# Designing a minibinder for a Priestia koreensis thioesterase

The target is a thioesterase from Priestia koreensis: MKHLTSITTRLQETDALGHINNISYFIYFEEARIDFFKTLGFADSASNWHYILASTQCNFRGQTYFDERITVETTVKNIGNTSMNLHHVIRREKTGEVLADGQAIVVYFNFIHQKSERIPEGLRQMLARYDYEDEPLEKGV

The starting binder, our first baseline, is: GDDDDDDGVGTITITLSLDDDDDDDDVDEVTVTETKGDPNPEELRAAYRYALRILRAYRARLRRQ

Predicted structure:
């Protein structure tokens, strides 16, 4: 399955040309990751935060403006020992058009011991339900 | 309205490393690369600033331990 996070874009995210600046898509990815992990009961607050971002990438495919509804799709491309590779797609909600897509490498991390740790088996099982390869291919781009 | 956008789309990659020794703003700890298109310098600076905010949050959390 895929996780869906809905966002309404805001005026303060616009650039000098009136478009939502491209860096905001990284912020939307981050919000979606937080929402996803909250759904899993994994990292549901700043005090219960057990991961770090190691890398993220965004391909900018389309522009949007403030006060538009967008949806961020999150799936899991790969689950390693201590890390996971998440895939994100941002679509315009009204049309389904892809505005951005990319990925994030996230490491399960213990801030008390200051080191990466093995992803717990329970969390690994929940992540496996969001397998990127299991999603139906849809045309709408 | 959005028209067509599969061509000329840029890609920004941000890589972060948390292994700072606590006294350096080491440029190697954040890498921002841009693969395609005509990069907007403002966007690259914003990406770097975003990454530094994340690292700062991680460092602050480590110090509270």
């Amino acid at each position: 399955m895929k996780h869906l996070t809905s966002i309404t874009t805001r005026l303060q995210e616009t650039d000098a040309l009136g478009h939502i600046n491209n860096i905001s898509y990284f912020i939307y990815f981050e919000e979606a990751r937080i929402d996803f992990f909250k759904t899993l009961g994994f990292a549901d607050s700043a005090s219960n935060w057990h991961y770090i971002l190691a890398s993220t990438q965004c391909n900018f495919r389309g522009q949007t403006y403030f006060d538009e509804r967008i949806t961020v799709e999150t799936t899991v491309k790969n689950i390693g020992n201590t890390s996971m590779n998440l895939h994100h797609v941002i679509r315009r909600e009204k049309t389904g058009e892809v505005l951005a897509d990319g990925q994030a490498i996230v490491v399960y991390f213990n801030f008390i011991h200051q080191k990466s740790e093995r992803i717990p088996e329970g969390l690994r099982q929940m992540l496996a339900r969001y397998d990127y390869e299991d999603e139906p291919l849809e045309k709408g781009v | 309205g959005d028209d067509d956008d599969d061509d000329g789309v840029g890609t920004i990659t941000i890589t972060l490393s948390l292994d700072d020794d606590d006294d350096d703003d080491d440029v190697d700890e954040v890498t921002v690369t841009e693969t395609k298109g005509d990069p907007n310098p403002e966007e690259l600076r914003a990406a770097y600033r975003y990454a530094l905010r994340i690292l700062r949050a991680y460092r602050a959390r480590l110090r509270r331990q």

Every structure and binding effect here comes from prediction, so each is a plausible estimate that no experiment has measured.

## Design 1: p.Asp6Glu/p.Gly10Pro/p.Asp20Leu/p.Arg61Leu

Problem: What follows from three loop changes and a leucine in place of a helix arginine?

Solution: Predicted affinity rises, and this becomes the baseline. Binder Leu20 reaches target Phe109, where aspartate had no steady contact. Leu61 gives up arginine's hydrogen bond to the target's Ala46 backbone but rests against Ala46, Trp49 and Phe111. Pro10 keeps the backbone bond to target Phe60, and Glu6 makes no lasting contact. Covering aromatic surface with leucines plausibly helps, though no change is tested alone.

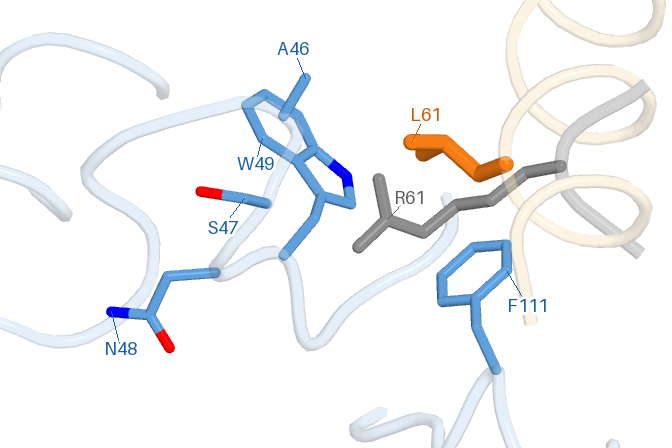
The p.Arg61Leu change near target Ala46, Trp49 and Phe111, with the old side chain gray, the new one orange and target residues blue. These views use one predicted model apiece and draw its polar contacts as dashes; a bond that most other predictions lack is treated as absent in the text.

## Design 2: p.Leu20Ile/p.Tyr50Phe/p.Tyr58His/p.Leu61Val

Problem: How does the binder respond to four substitutions by related side chains?

Solution: Predicted affinity falls sharply. Binder Ile20 still meets target Phe109, but Phe50 loses contact with Glu30, including the hydrogen bond. His58 lets go of target Phe111, and the shorter Val61 no longer reaches Ala46 or Trp49. These losses along the helix probably add up.

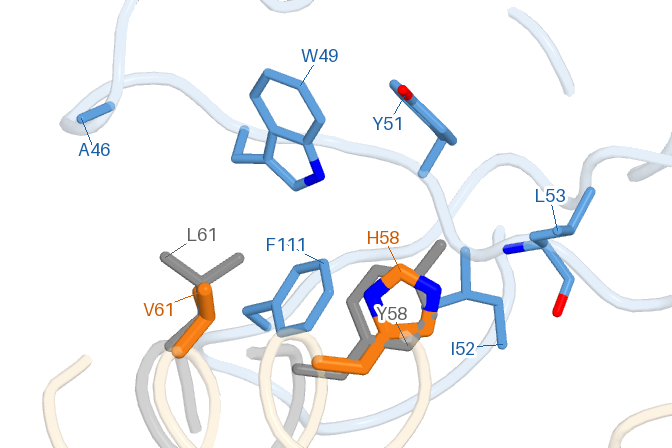
The p.Tyr58His/p.Leu61Val changes beside target Trp49, Ile52, Leu53 and Phe111.

## Design 3: p.Asp5Val/p.Ile54Val/p.Arg64Ala

Problem: What if a loop aspartate becomes valine and two helix side chains shrink?

Solution: Predicted affinity holds level, and the baseline stays. Binder Val5 only grazes target Gln57, Val54 brushes Glu30 as isoleucine did, and Ala64 drops a faint contact with target Ala46. Such peripheral positions seem to contribute little.

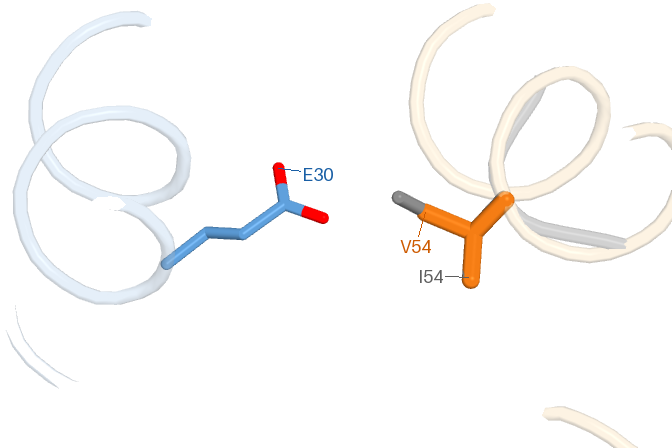
The p.Ile54Val change next to target Glu30.

## Design 4: p.Ile12Lys/p.Tyr50Ala/p.Tyr58Leu

Problem: What does a lysine in the strand do, alongside replacing two helix tyrosines?

Solution: This design comes out far behind in the prediction. No reliable placement emerges, so only the old contacts can guide us. Binder Ile12 lay against target Phe26 and Phe60, Tyr50 against Phe26, Ile27 and Glu30, and Tyr58 against Ile52 and Phe111. Putting charge against aromatic rings while removing both tyrosines likely undermines strand and helix together.

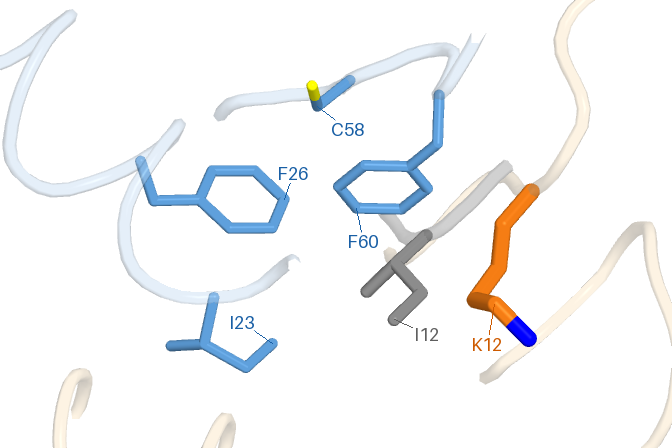
The p.Ile12Lys change laid onto the baseline pose, near target Phe26 and Phe60.

## Design 5: p.Ser17Phe/p.Lys36Gly/p.Glu43Leu

Problem: What happens with phenylalanine in the strand, glycine in a loop and leucine early in the helix?

Solution: Predicted affinity increases, and all three changes enter the baseline. Binder Glu43 hydrogen-bonded to target Asn22; Leu43 instead nestles against Asn22, Ile23 and Phe60. Binder Tyr50 gains contact with Ile23 while losing its bond to Glu30. Phe17 and Gly36 have no steady target contact, so added nonpolar packing is the likeliest explanation, although Leu43 is not isolated.

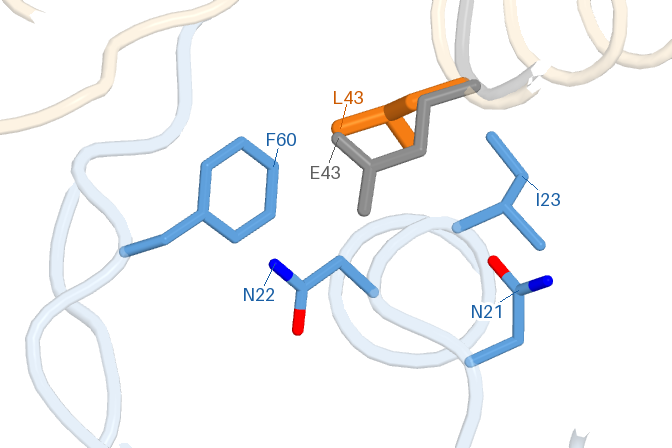
The p.Glu43Leu change among target Asn22, Ile23 and Phe60.

## Design 6: p.Val9Gln/p.Thr11Ser/p.Ile14Gln/p.Ala46Trp

Problem: Where do we land with a more polar strand region and a bulky helix tryptophan?

Solution: Far behind the baseline in the prediction. Binder Gln9 loses valine's packing on target Asn59 and Arg61. Ser11 adds hydrogen bonds, but Thr13 loses its own to target Gln57. Gln14 keeps isoleucine's contacts, and Trp46 still meets Ile23. The contacts hardly explain so large a drop; burying a polar amide against target Phe26 may be costly.

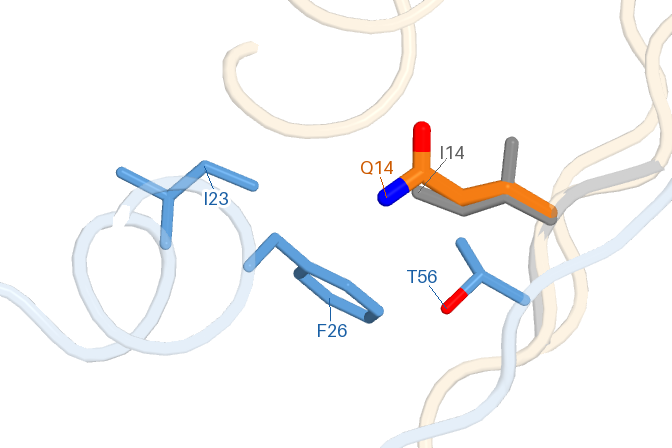
The p.Ile14Gln change beside target Phe26 and Thr56.

## Design 7: p.Leu43Thr/p.Arg53Asp/p.Tyr58Phe

Problem: How does the helix fare with a smaller residue, a reversed charge and a tyrosine stripped of its hydroxyl?

Solution: Predicted affinity decreases. Binder Thr43 withdraws from target Ile23 and Phe60. Arg53 formed a salt bridge with target Glu30, which the like-charged Asp53 cannot. Phe58 touches more nonpolar surface but cannot hydrogen-bond to the target's Leu53 backbone. Any of these losses could contribute.

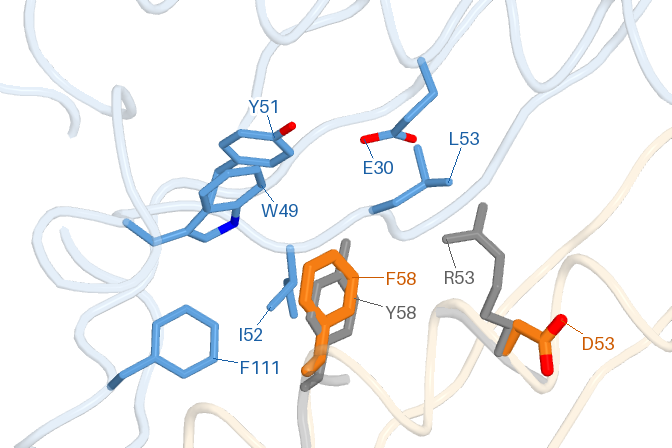
The p.Tyr58Phe/p.Arg53Asp changes with target Glu30, Trp49, Leu53 and Phe111.

## Design 8: p.Tyr50Phe/p.Tyr58Leu/p.Gln65Met

Problem: What if two tyrosines and the terminal glutamine all become nonpolar?

Solution: The design comes out behind in the prediction. All three binder positions keep their packing partners, but Phe50 forfeits a hydrogen bond to the backbone of target Phe26, and Leu58 one to that of Leu53. This suggests that the tyrosines supply polar anchoring as well as bulk.

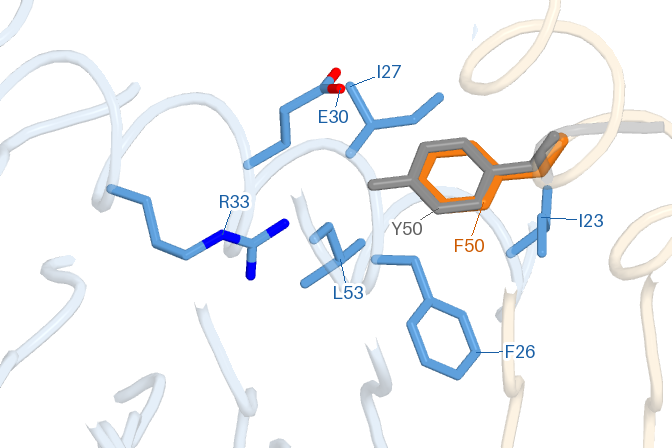
The p.Tyr50Phe change near target Ile23, Phe26, Ile27 and Glu30.

## Design 9: p.Ile12Glu/p.Leu43Phe/p.Tyr58Phe/p.Leu62Met

Problem: What comes of an acid in the strand plus three hydrophobic helix substitutions?

Solution: Predicted affinity falls. Binder Glu12 abandons the packing on target Phe26 and Phe60, and its backbone pairs with Phe60 instead of Cys58. Phe58 again lacks the bond to target Leu53, while Phe43 and Met62 keep their partners. The charge seems poorly suited to this aromatic patch.

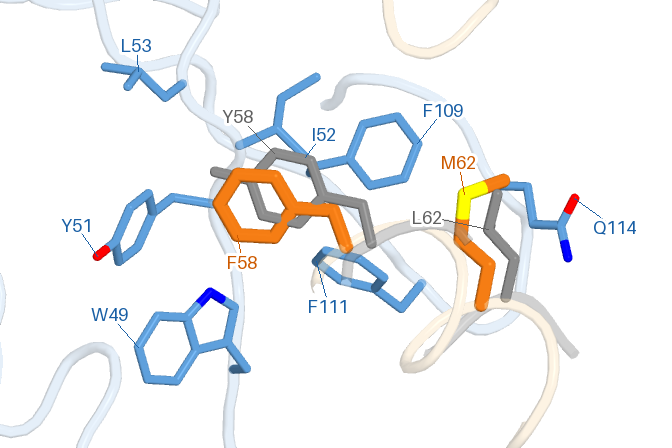
The p.Tyr58Phe/p.Leu62Met changes beside target Leu53, Phe111 and Gln114.

## Design 10: p.Glu42Ala/p.Leu43Gln/p.Tyr58Glu

Problem: What is the effect of removing one helix glutamate, adding another and swapping leucine for glutamine?

Solution: Predicted affinity is essentially unchanged, so we keep the baseline. Binder Gln43 leaves target Phe60 but hydrogen-bonds to Asn22 and still touches Ile23. Glu58 loses Phe111 yet retains Ile52 and the bond to Leu53, while Ala42 makes no steady contact. New contacts elsewhere, including binder Tyr50 bonding to target Glu30, may offset the losses.

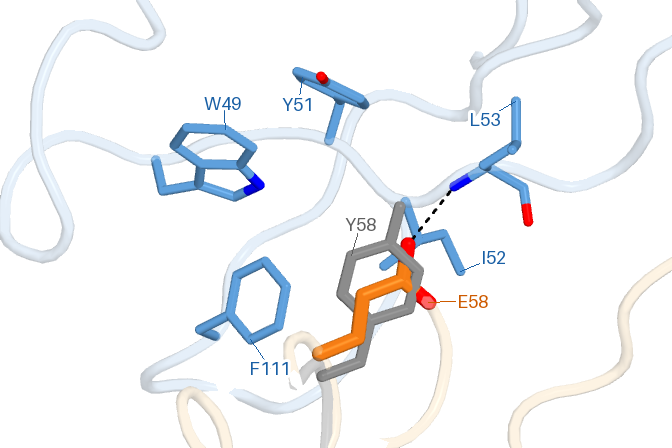
The p.Tyr58Glu change near target Ile52, Leu53 and Phe111.

## Design 11: p.Pro10Met/p.Thr11Pro/p.Asp38Lys/p.Tyr58Gln

Problem: What if the proline moves into the strand, with a loop lysine and a helix glutamine added?

Solution: Predicted affinity decreases steeply. Binder Met10 loses the backbone bond to target Phe60, Pro11 the bond to Asn59, and Thr13 the bond to Gln57. Proline lacks a backbone NH and fits strands poorly, which may loosen this stretch. Lys38 makes no steady contact. Gln58 keeps its bond to target Leu53, but both it and Gln65 lose Phe111.

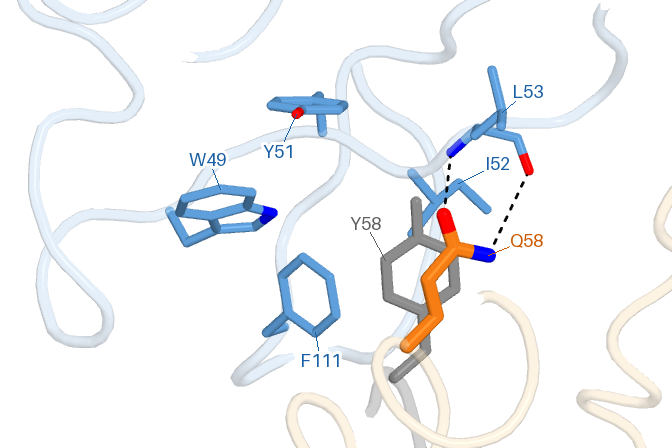
The p.Tyr58Gln change beside target Ile52, Leu53 and Phe111.

## Design 12: p.Leu20Ile/p.Ala46Ile/p.Ala47Met/p.Tyr58Phe

Problem: How do two enlarged helix alanines combine with isoleucine and phenylalanine swaps?

Solution: They come out far behind in the prediction. Binder Met47 gains target Ile23 and Phe26, but Ile46 only skims Ile23, and Leu43 loses Ile23 and Phe60. The added bulk may crowd this end of the helix. Binder Ile20 retains target Phe109, while Phe58 loses Phe111 and the bond to Leu53.

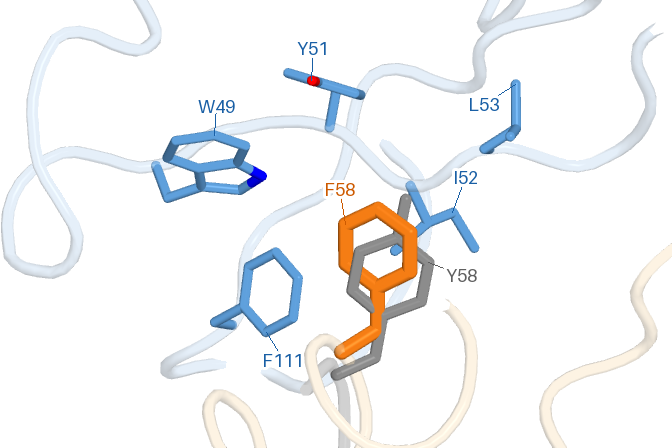
The p.Tyr58Phe change among target Trp49, Tyr51, Ile52 and Leu53.

## Design 13: p.Asp5Gly/p.Leu16Ile/p.Ala46Ser

Problem: What do a loop glycine, a strand isoleucine and a helix serine bring?

Solution: The prediction is about even, and the baseline remains. Binder Ile16 stops packing on target Leu53 but keeps its backbone bond to Ala54, perhaps the more important contact. The small Ser46 still fits against target Ile23, and Gly5 has no steady partner.

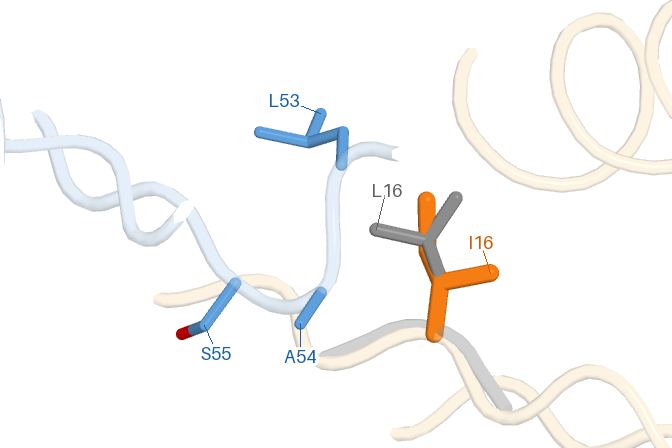
The p.Leu16Ile change next to target Leu53 and Ala54.

## Design 14: p.Val9Thr/p.Ile12Thr/p.Thr15Trp/p.Ala46Tyr

Problem: What results from introducing two threonines and two large aromatics?

Solution: Predicted affinity falls a long way. The binder shifts and its strand slips by two residues: Thr12 replaces Pro10 as backbone partner of target Phe60, and Ile14 pairs with Cys58. Thr9 loses its contacts, and Thr12 misses target Phe26. Binder Trp15 finds target Gln57 and Gln103, and Tyr46 adds Asn21, apparently without compensating.

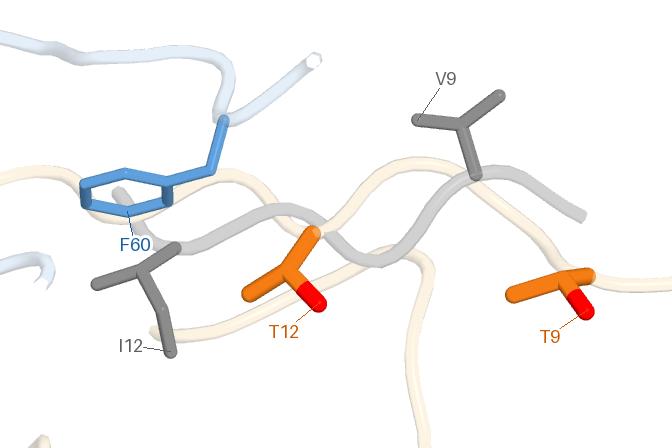
The p.Ile12Thr/p.Val9Thr changes with target Phe60, the old binder laid onto the new pose.

## Design 15: p.Asp5Glu/p.Pro10Leu/p.Thr13Asn

Problem: What happens with a longer loop acid, leucine for proline and asparagine in the strand?

Solution: Predicted affinity barely moves, and the changes are not kept. Binder Leu10 preserves the backbone bond to target Phe60 and adds packing there. Asn13 loses the bond to target Gln57, Ile14 loses its bond to Ser55, and Glu5 makes no steady contact. Gains and losses may cancel.

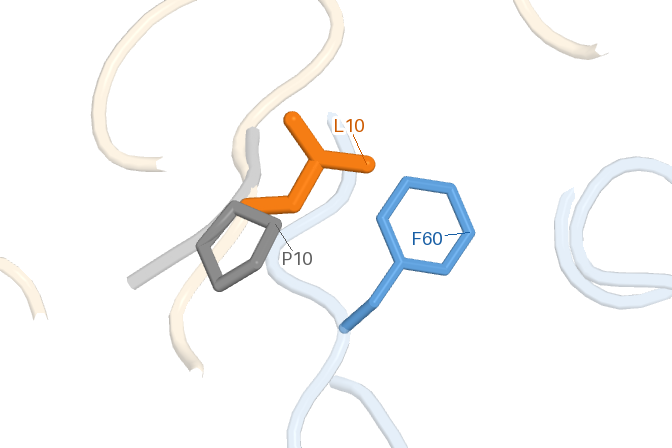
The p.Pro10Leu change beside target Phe60.

## Design 16: p.Ile12Thr/p.Ile14Met/p.Leu16Met/p.Leu20Ala

Problem: How does the strand respond to a threonine and two methionines, with alanine in the following loop?

Solution: Predicted affinity decreases greatly. The strand slips again, with binder Thr12, Met14 and Met16 pairing with target Phe60, Cys58 and Thr56. Ala20 loses target Phe109. Both slipped designs contain Thr12, hinting that isoleucine there helps set the alignment.

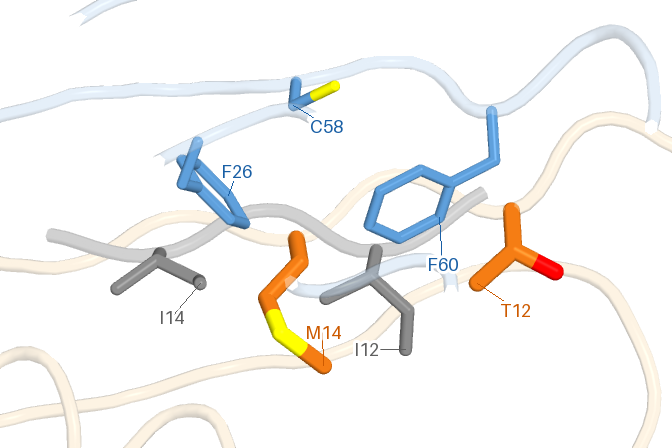
The p.Ile14Met/p.Ile12Thr changes near target Phe26, Cys58 and Phe60, the old binder laid onto the new pose.

## Design 17: p.Ile12Leu/p.Thr15Ile/p.Ala47Leu

Problem: What do we get from three aliphatic replacements across strand and helix?

Solution: This design comes out behind in the prediction. Binder Leu12 keeps isoleucine's contacts, and Ile15 remains marginal. Leu47 gains target Ile23 and Phe26, but Leu43 loses Phe60 and Ile14 loses its bond to Ser55. As with Met47, extra bulk may displace a neighbour.

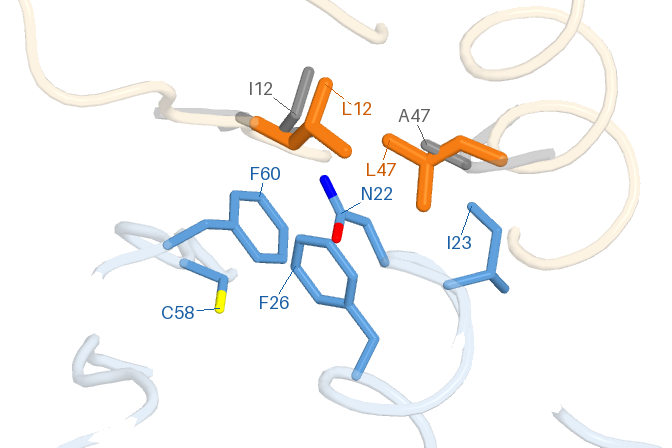
The p.Ile12Leu/p.Ala47Leu changes among target Ile23, Phe26 and Phe60.

## What this target wants

Design 5, which also carries the changes of design 1, is the best overall, with a confidently modelled interface and predicted affinity far above the start.

Its sequence is: GDDDDEDGVPTITITLFLDLDDDDDDVDEVTVTETGGDPNPELLRAAYRYALRILRAYRALLRRQ

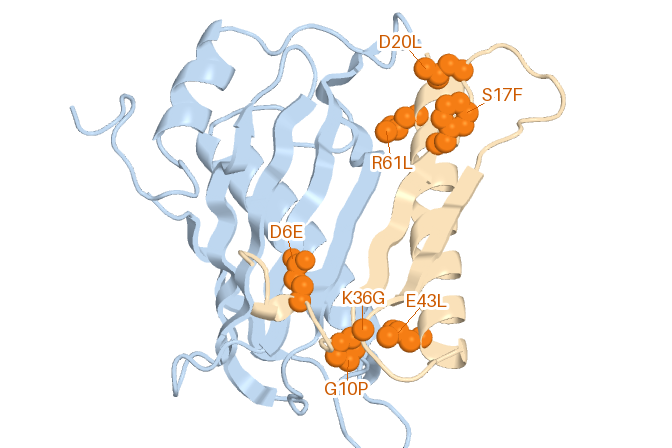
The final complex, target pale blue and binder pale orange, with side chains that differ from the start as orange spheres.

The predictions favor a binder strand paired along target Ala54 to Phe60, with Ile12 and Ile14 against Phe26. They favor leucines at binder positions 20, 61 and 62 to cover target Phe109, Trp49 and Phe111, and at 43 to meet Ile23 and Phe60, though glutamine there is tolerated in one combination.

On the binder helix, they favor Tyr50 and Tyr58, which both pack and hydrogen-bond, and Arg53 opposite target Glu30. The only replacement at 58 in a design that holds level is glutamate, which keeps the bond to target Leu53.

They disfavor polar or charged side chains at binder positions 12 and 14, proline at 11, bulk at 46 and 47, and loss of the tyrosine hydroxyls. Because the changes always come in groups, each preference remains an inference.